The target is an NlpC/P60 family protein from Limnobacter.

Target sequence: MSKVFAVPLRWTVSAAIALSGFAWSTSHAATTTLESAEDMQVGQAIEEQYEHWKGTRHRLGGTSEAGIDCSAFIQNLFAQHFGIDLPRSSREQMVLGSSVPLERLRIGDLMFFRSGPTRRHVAVYIGKGRFLHVSAREGVAISSMNEAYWKHRFLLARRLM

Starting minibinder: QYTLEEQFRMDLEAFLDFMLGEGAYEEIESGSLSLSSEKIAELRAIFLQEISESEWYSEEQKAEMKEMANEYFAKLAQ

Co-folded model of the target and the binder:
């Protein structure tokens, strides 16, 4: 299968593109590479979590495959895949780590949404404006900041890693 | 920063959508979803309790929010 994916850009100035990229500082290139590798590693862990929990229904106060809520799901993710023990409630999770502006989100950041005068909904960012969470309607699901429903309810993001 | 009234509306919208399903607030506001008197009373009681239990608002703010909530749910019941 030597050239199954000949790039449509046979302006295969790959060397030229690579040479253009070479103009970046070594420090900048090294930093970008480490962040990309970390994002991929974290993203793979989150994908494993999703594949395991996919289809699990929402249940307020739930902690198991019989039904789970948003903060318990995040607690499980971080304990199982990152070795981080988070508190049980989204309100306690919401004050941890570093504040993250929306335009600086990275895979693995926690996102918090308004769900009432007391309740806060928590999700984990998975890139491209998307997040993994436990939807009250769909259970364990992927949703998007492109949807007005979620965009309007967004409160803040936290980085724990 | 949001005013207390704006925060109340955001909380109310989020609460109704959580309890009744995504988009429910918009459907209630547009008149395309009607609720029974019993459901309205149930939602009011739960919403008032959540205001009381909130860690995000002062006691003065909670009192104002409860007043706005009572007004909202009374209007829905008509």
């Amino acid at each position: 299968m030597s050239k199954v994916f000949a790039v449509p850009l046979r302006w295969t100035v790959s060397a030229a593109i690579a040479l253009s990229g070479f103009a970046w500082s070594t420090s900048h290139a090294a930093t970008t590479t480490l962040e990309s590798a970390e994002d991929m590693q974290v993203g793979q862990a989150i994908e494993e979590q999703y594949e395991h929990w996919k289809g699990t229904r929402h249940r307020l106060g739930g902690t198991s495959e019989a039904g789970i809520d948003c903060s318990a799901f995040i607690q499980n993710l971080f304990a199982q895949h990152f070795g981080i023990d988070l508190p049980r409630s989204s309100r306690e999770q919401m004050v941890l780590g570093s504040s993250v502006p929306l335009e600086r989100l990275r895979i693995g950041d926690l996102m918090f949404f308004r769900s009432g005068p007391t309740r806060r909904h928590v999700a984990v960012y998975i890139g491209k404006g998307r997040f993994l969470h436990v939807s009250a309607r769909e259970g364990v699901a992927i949703s998007s900041m492109n949807e007005a429903y979620w965009k309007h309810r967004f409160l803040l993001a936290r980085r724990l890693m | 920063q949001y005013t207390l009234e704006e925060q109340f509306r955001m909380d109310l919208e989020a609460f109704l959508d959580f309890m009744l399903g995504e988009g429910a607030y918009e459907e209630i506001e547009s008149g395309s979803l009607s609720l029974s008197s019993e459901k309205i009373a149930e939602l009011r009681a739960i919403f008032l309790q959540e205001i009381s239990e909130s860690e995000w608002y002062s006691e003065e703010q909670k009192a104002e929010m409860k007043e706005m909530a009572n007004e909202y749910f009374a209007k829905l019941a008509q």

All structures and binding effects here are computed predictions, not laboratory measurements.

Q: Binder Phe18, in helix 1, packs against target Arg119 and Ala136, while loop residue Ser32 has no steady contact. Is Phe18→Asn + Ser32→Lys worth keeping?

A: Not especially; predicted binding barely changes, so the starting design remains the current lead. Asn18 rests against target Ser115 and Lys32 stays free, suggesting that the aromatic ring is dispensable.

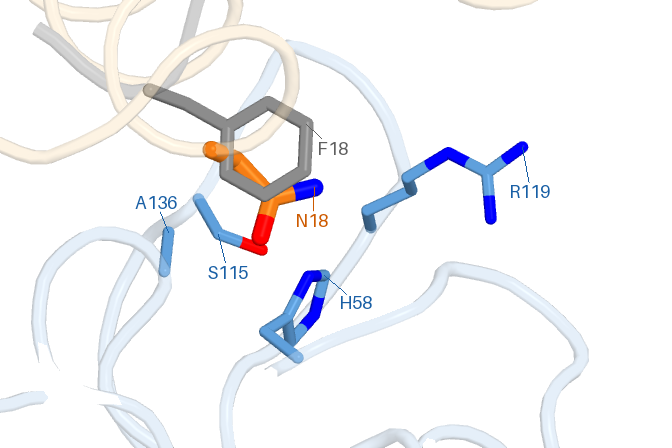
Phe18→Asn near target Ser115, Arg119 and Ala136, with the old side chain gray, the new one orange and the target blue. In every panel, a dashed line is a polar contact in that particular model; the text counts only contacts that most of the models share.

Q: Loop residue Glu22 lies against target Tyr149, near Glu147. Glu50, in helix 3, contacts target Pro117 and Thr118 and salt-bridges Arg119. Is Glu22→Ser + Glu50→Asp a stronger or weaker binder than the current lead?

A: Weaker, by prediction, with no reliable placement. The shorter Asp50 may struggle to reach Arg119, though either mutation could be responsible.

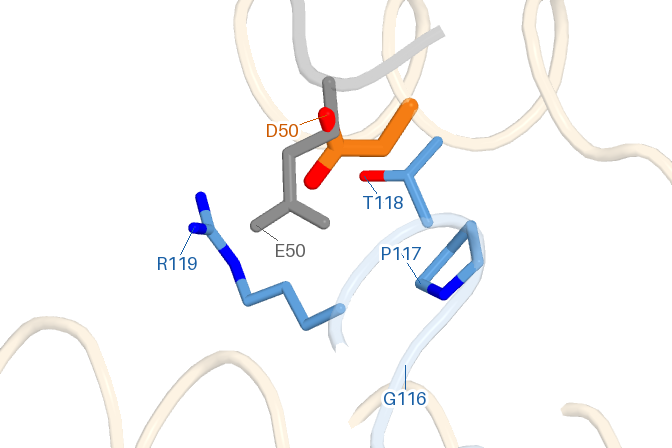
Glu50→Asp beside target Pro117, Thr118 and Arg119.

Q: In a binder loop, Glu55 grazes target Arg91, and Tyr57 grazes Arg114 and Pro117. Is Glu55→Asp + Tyr57→Gln an upgrade or a downgrade?

A: A large predicted downgrade, leaving the pose uncertain. Such light contacts do not explain it.

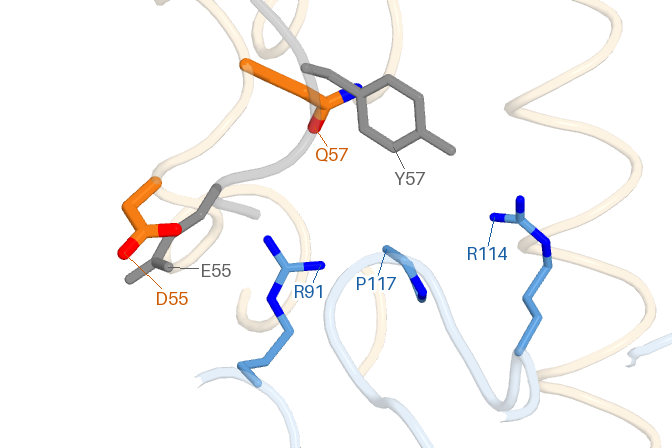
Glu55→Asp + Tyr57→Gln near target Arg91, Arg114 and Pro117.

Q: Phe18 packs against target Arg119 and Ala136, while Glu26, in helix 2, has no steady partner. Can Phe18→Asn + Glu26→Arg out-bind the current lead?

A: Yes, it is predicted to, and it becomes the current lead. The binder shifts, Asn18 hydrogen-bonds to target His58, and Trp56 gains packing against target Arg114. Arg26 makes no steady contact, but since Asn18 brought no gain alongside Lys32, the combination may matter.

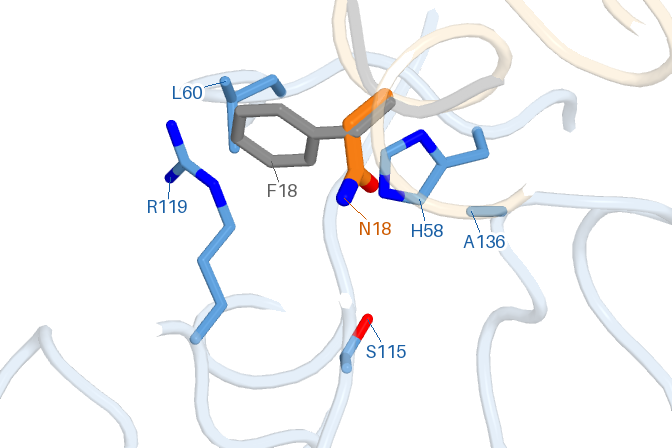
Phe18→Asn near target His58, Arg119 and Ala136, with the old binder laid onto the new pose.

Q: Tyr2, in the N-terminal loop, leans on target His152, while Glu64, in helix 4, has no steady contact. Is Tyr2→Ile + Glu64→Thr beneficial, detrimental or neutral?

A: Detrimental, in the model. Neither new residue holds the target, and Trp56 loses its packing against target Arg114 and Pro117. These losses may explain the decline.

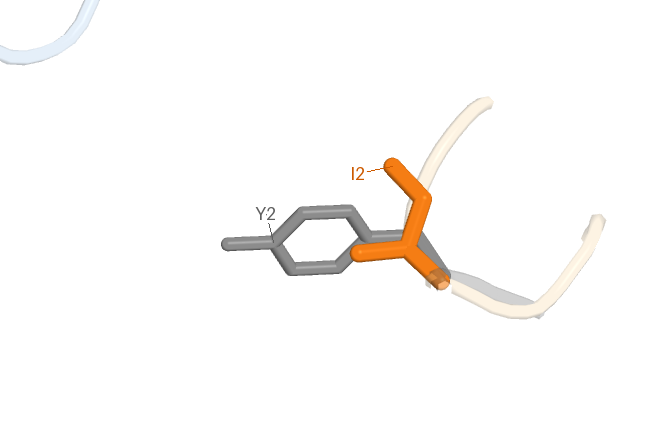
Tyr2→Ile, with the old binder laid onto the new pose and no target residue close enough to draw.

Q: Asp11, in helix 1, touches target Gly116 and Pro117 and salt-bridges Arg153. Loop residue Trp56 packs against target Arg114, Pro117, Thr118 and Arg120. Would Asp11→Ile + Trp56→Gly be worth keeping?

A: No, predicted binding declines sharply, and no convincing pose emerges. Losing both a charge pair and a broad ring probably removes too much support.

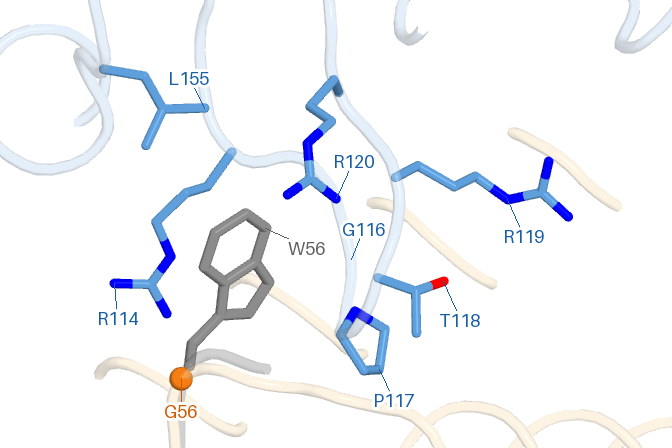
Trp56→Gly laid onto the earlier pose, near target Arg114, Pro117 and Arg120.

Q: Gln7, in helix 1, only brushes target Arg114, His152 and Arg153, and Glu64 has no steady partner. Which better describes Gln7→Asn + Glu64→Thr: stronger or weaker?

A: Stronger, by prediction, and both mutations enter the current lead. Asn7 hydrogen-bonds to all three target residues, while Thr64 stays free. The shorter amide plausibly fits better, though it is not tested alone.

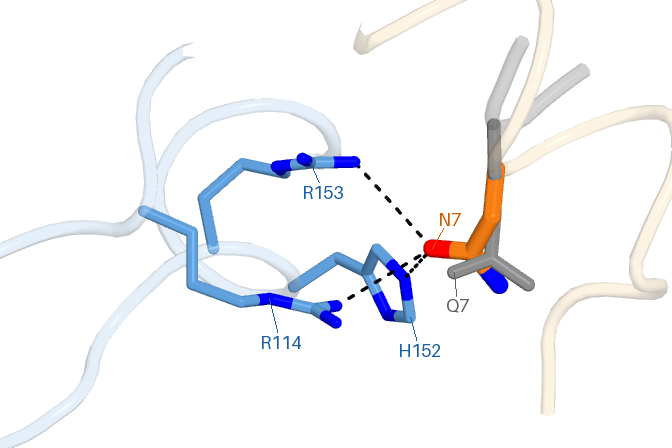
Gln7→Asn beside target Arg114, His152 and Arg153.

Q: Glu22 now salt-bridges target Arg57 and contacts Ala136, Arg137 and Glu138. Glu55 salt-bridges target Arg91 and Arg120. Is Glu22→Met + Glu55→Val an upgrade or a downgrade?

A: A steep modelled downgrade. The binder shifts, leaving Met22 against target Tyr149 and Val55 against Arg91. Nonpolar side chains cannot replace the salt bridges, which is the likely cost.

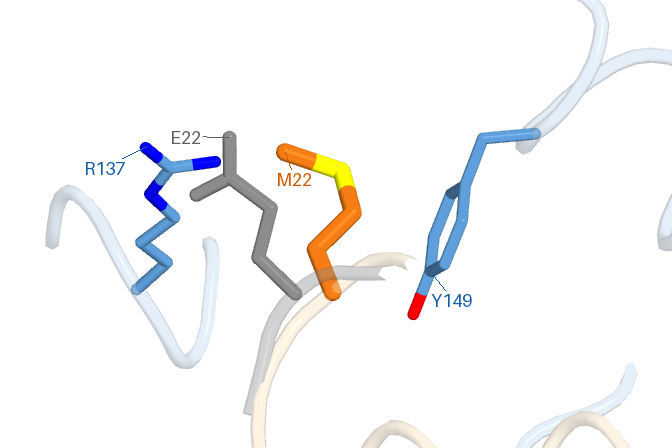
Glu22→Met near target Arg137 and Tyr149, with the old binder laid onto the new pose.

Q: Asn7 hydrogen-bonds to target Arg114, His152 and Arg153, while Arg26 sits near the like-charged target Arg137. Can Asn7→Gln + Arg26→Glu out-bind the current lead?

A: No, it is predicted to fall far short. In a shifted pose, Gln7 merely skims Arg114 and Glu26 has no steady contact. Any relief from repulsion apparently fails to offset the lost hydrogen bonds.

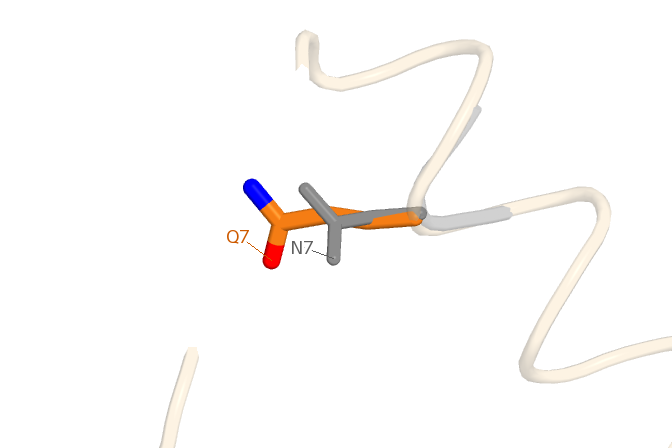
Asn7→Gln, with the old binder laid onto the new pose and no target residue within drawing range.

Q: Met10, in helix 1, packs against target Tyr149, His152 and Arg153, and Trp56 covers Arg114, Pro117, Thr118 and Arg120. Which label fits Met10→Glu + Trp56→Gly: beneficial, detrimental or neutral?

A: Strongly detrimental, as modelled, with no dependable pose. Two packing side chains disappear together, so their separate costs are unknown.

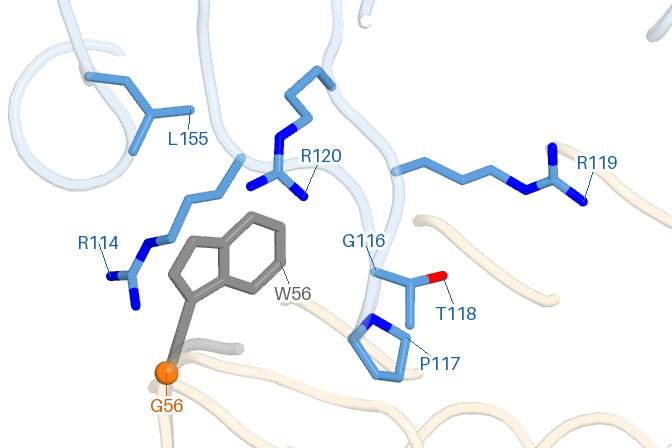
Trp56→Gly laid onto the earlier pose, beside target Arg114, Thr118 and Arg120.

Q: Glu22 pairs with target Arg57, and Trp56 lies across the target's Arg114–Arg120 stretch. Should Glu22→Asp + Trp56→Gly be kept?

A: No, expected binding drops steeply, and the model cannot settle the binder. All three designs with Gly56 fare this way, which points to the missing ring and leaves Asp22's effect unclear.

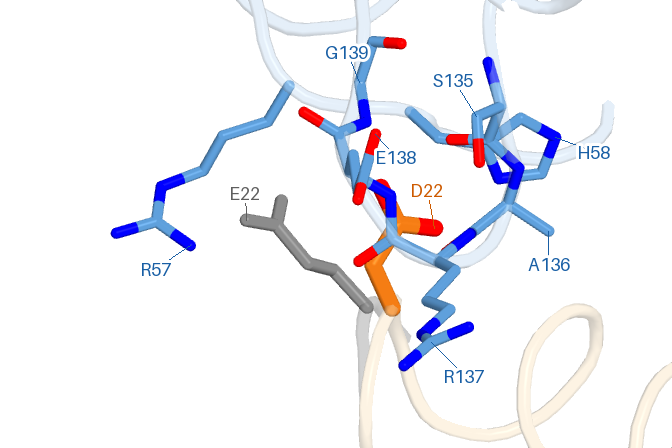
Glu22→Asp laid onto the earlier pose, near target Arg57, Ala136 and Arg137.

Q: Tyr2 touches target His152, and Ala14, in helix 1, sits against target Ser115. Does Tyr2→Phe + Ala14→Phe make a stronger or weaker binder?

A: A much weaker one, by prediction. Yet Phe2 adds target Ala148 and Tyr149, Phe14 adds Gly116 and Ala136, and the only loss is Met10's contact with His152. The contacts do not explain the drop, though crowding at position 14 is possible.

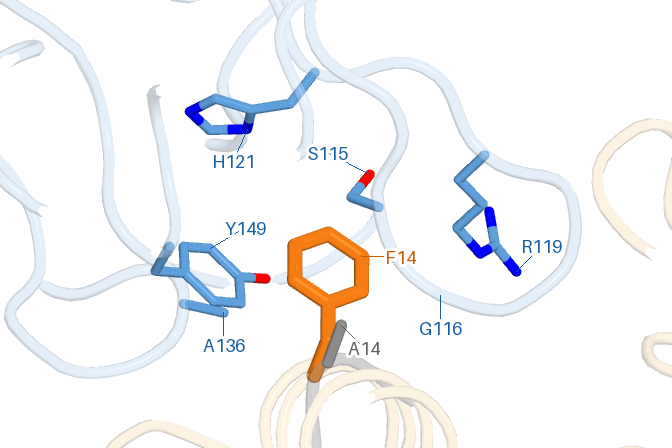
Ala14→Phe near target Ser115, Gly116 and Ala136.

Q: Asn18 now only skirts target His58, Leu60 and nearby residues, while Glu22 bonds to target Arg57 and Ala136. Is Asn18→Phe + Glu22→Pro an upgrade or a downgrade?

A: A large computed downgrade. Phe18 packs against target Leu60 and Arg119, but Pro22 hardly reaches Ala136. Proline has neither a charge nor a backbone NH, which may explain the lost bonds.

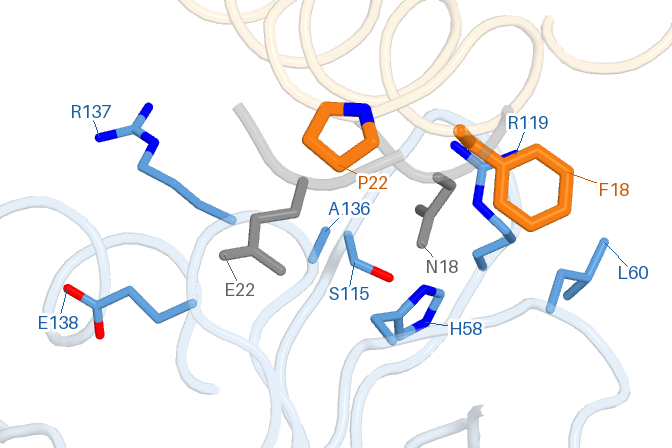
Asn18→Phe + Glu22→Pro near target Leu60, Arg119 and Ala136.

Q: In helix 3, Glu50 and Ile51 both press on target Pro117, and Glu50 salt-bridges Arg119. Can Glu50→Trp + Ile51→Arg beat the current lead?

A: No, it trails badly in the prediction and has no trustworthy pose. Trading an acid for bulk and adding positive charge probably suits this arginine-flanked loop poorly.

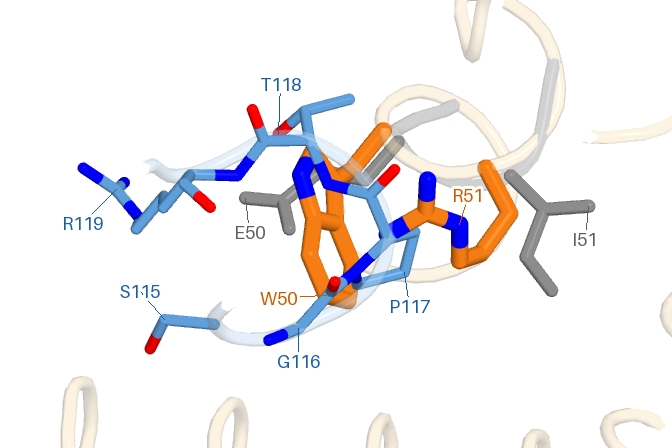
Glu50→Trp + Ile51→Arg laid onto the earlier pose, beside target Pro117 and Arg119.

Q: Tyr2 rests on target His152, while Asp11 meets target Gly116, Pro117 and Arg153. Is Tyr2→Val + Asp11→Pro beneficial, detrimental or neutral?

A: Highly detrimental, by prediction, with placement unresolved. Proline removes the charge that pairs with Arg153 and may distort helix 1.

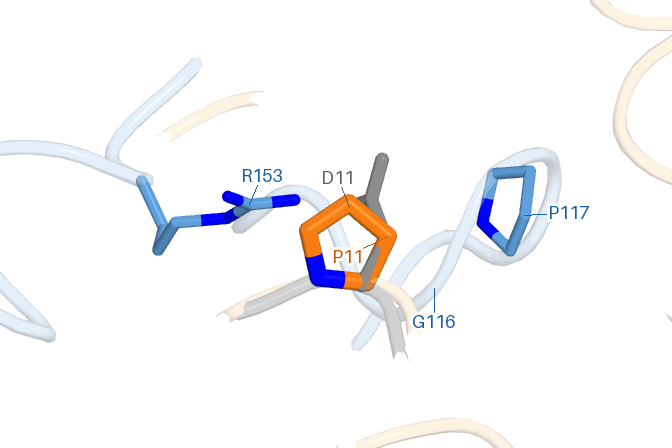
Asp11→Pro laid onto the earlier pose, near target Gly116, Pro117 and Arg153.

Q: Asp11 salt-bridges target Arg153, and Glu53, in helix 3, brushes target Thr118. Is Asp11→Glu + Glu53→Gln worth adopting?

A: No, modelled binding falls heavily, without a credible pose. Glu11 keeps the charge, so length may matter here, though Gln53 could also be responsible.

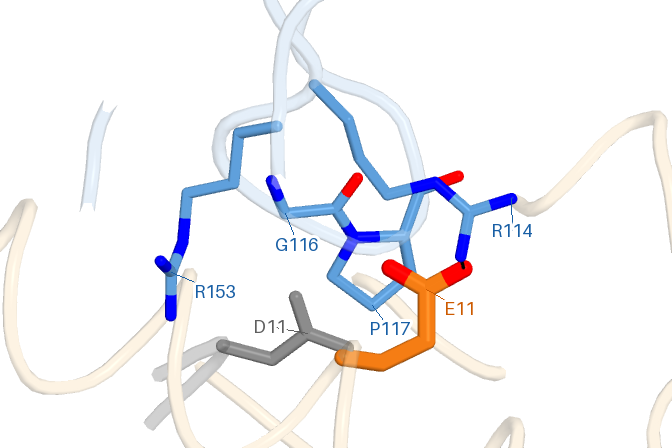
Asp11→Glu near target Arg114, Pro117 and Arg153.

Q: Asp11 pairs with target Arg153, and Ala14 sits against target Ser115. Would Asp11→Asn + Ala14→Asn bind more strongly or more weakly?

A: Far more weakly, the model predicts, and its position is uncertain. Asn11 keeps the size but loses the charge, while Asn14 may crowd Ser115.

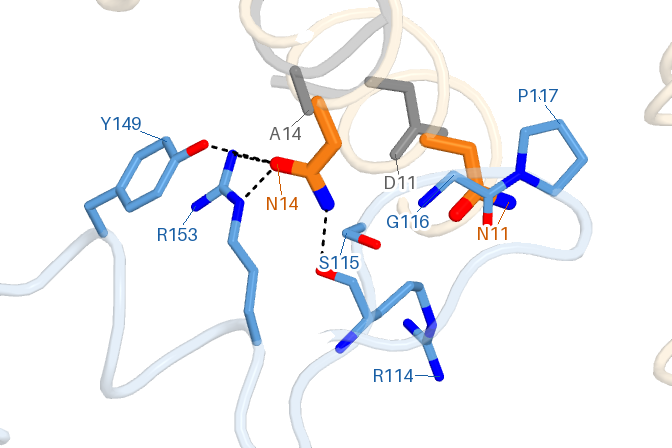
Asp11→Asn + Ala14→Asn near target Ser115, Pro117 and Arg153.

Q: Glu13, in helix 1, lightly touches target Arg137, as Glu53 does Thr118. Is Glu13→Asp + Glu53→Gln an upgrade or a downgrade?

A: A major predicted downgrade. Gln53 still grazes Thr118 and Asp13 salt-bridges target Arg153, but the binder shifts, breaking Asn7's bonds to His152 and Arg153. The new salt bridge may come at the expense of a better arrangement.

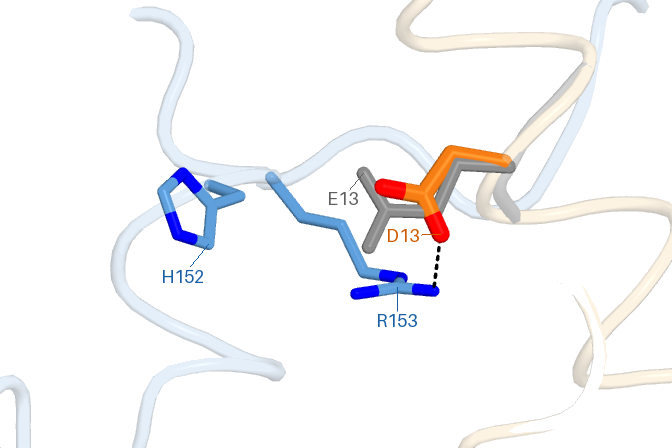
Glu13→Asp near target His152 and Arg153, with the old binder laid onto the new pose.

Q: Tyr2 packs against target His152, and Ser32 has no steady partner. Can Tyr2→Ile + Ser32→Lys out-bind the current lead?

A: Yes, it is predicted to, and both mutations are kept. Ile2 retains His152, unlike in its earlier appearance, and Lys32 stays free. Binder Gly23 gains a backbone hydrogen bond to target Ala136, while Glu22 loses its salt bridge and Asn7 and Met10 release His152. These mixed changes do not clearly explain the gain.

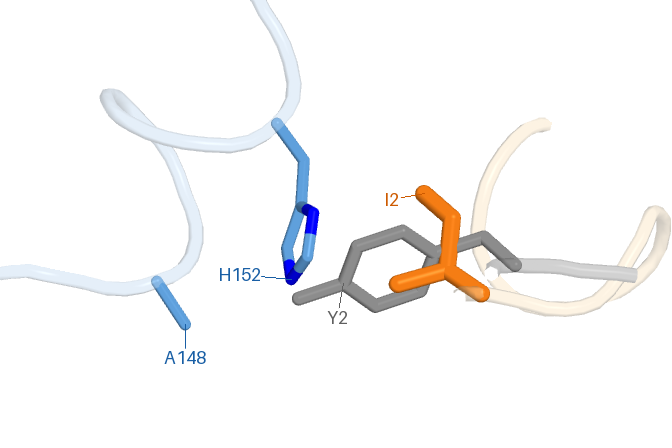
Tyr2→Ile beside target Ala148 and His152.

This is the best design overall, with a confidently modelled interface and far better predicted binding than the start. It carries Tyr2→Ile + Gln7→Asn + Phe18→Asn + Glu26→Arg + Ser32→Lys + Glu64→Thr.

Final sequence: QITLEENFRMDLEAFLDNMLGEGAYREIESGKLSLSSEKIAELRAIFLQEISESEWYSEEQKATMKEMANEYFAKLAQ

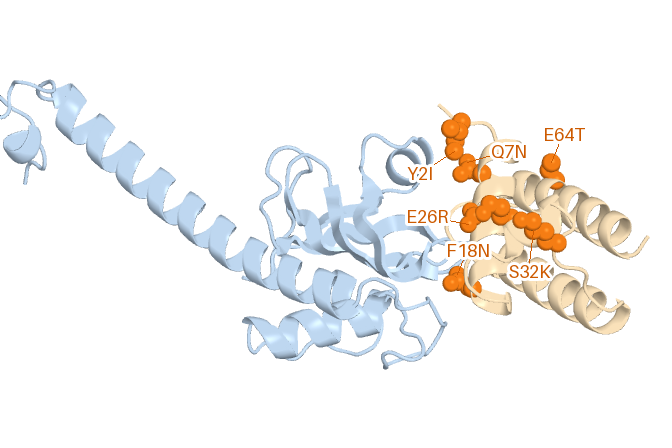
The final complex, with the target pale blue, the binder pale orange and the changed side chains as orange spheres.

The predictions favor a binder that surrounds target Pro117 with nonpolar side chains, here Phe47, Ile51 and the broad ring of Trp56. They also favor acids facing the target's arginines: Asp11 at Arg153, Glu13 at Arg137, Glu50 at Arg119, and Glu55 at Arg91 and Arg120. Helix 1 does best with a short amide at position 7 bonding to Arg153, methionine at 10 against Tyr149, and a small residue at 14 against Ser115. The Glu22–Gly23 loop adds hydrogen bonds to the backbone of target His58, Ala136 and Arg137.

Because the mutations come in pairs, these preferences are inferences. The predictions argue against stripping the ring from position 56, enlarging position 14, or replacing the interface acids, even with acids of another length.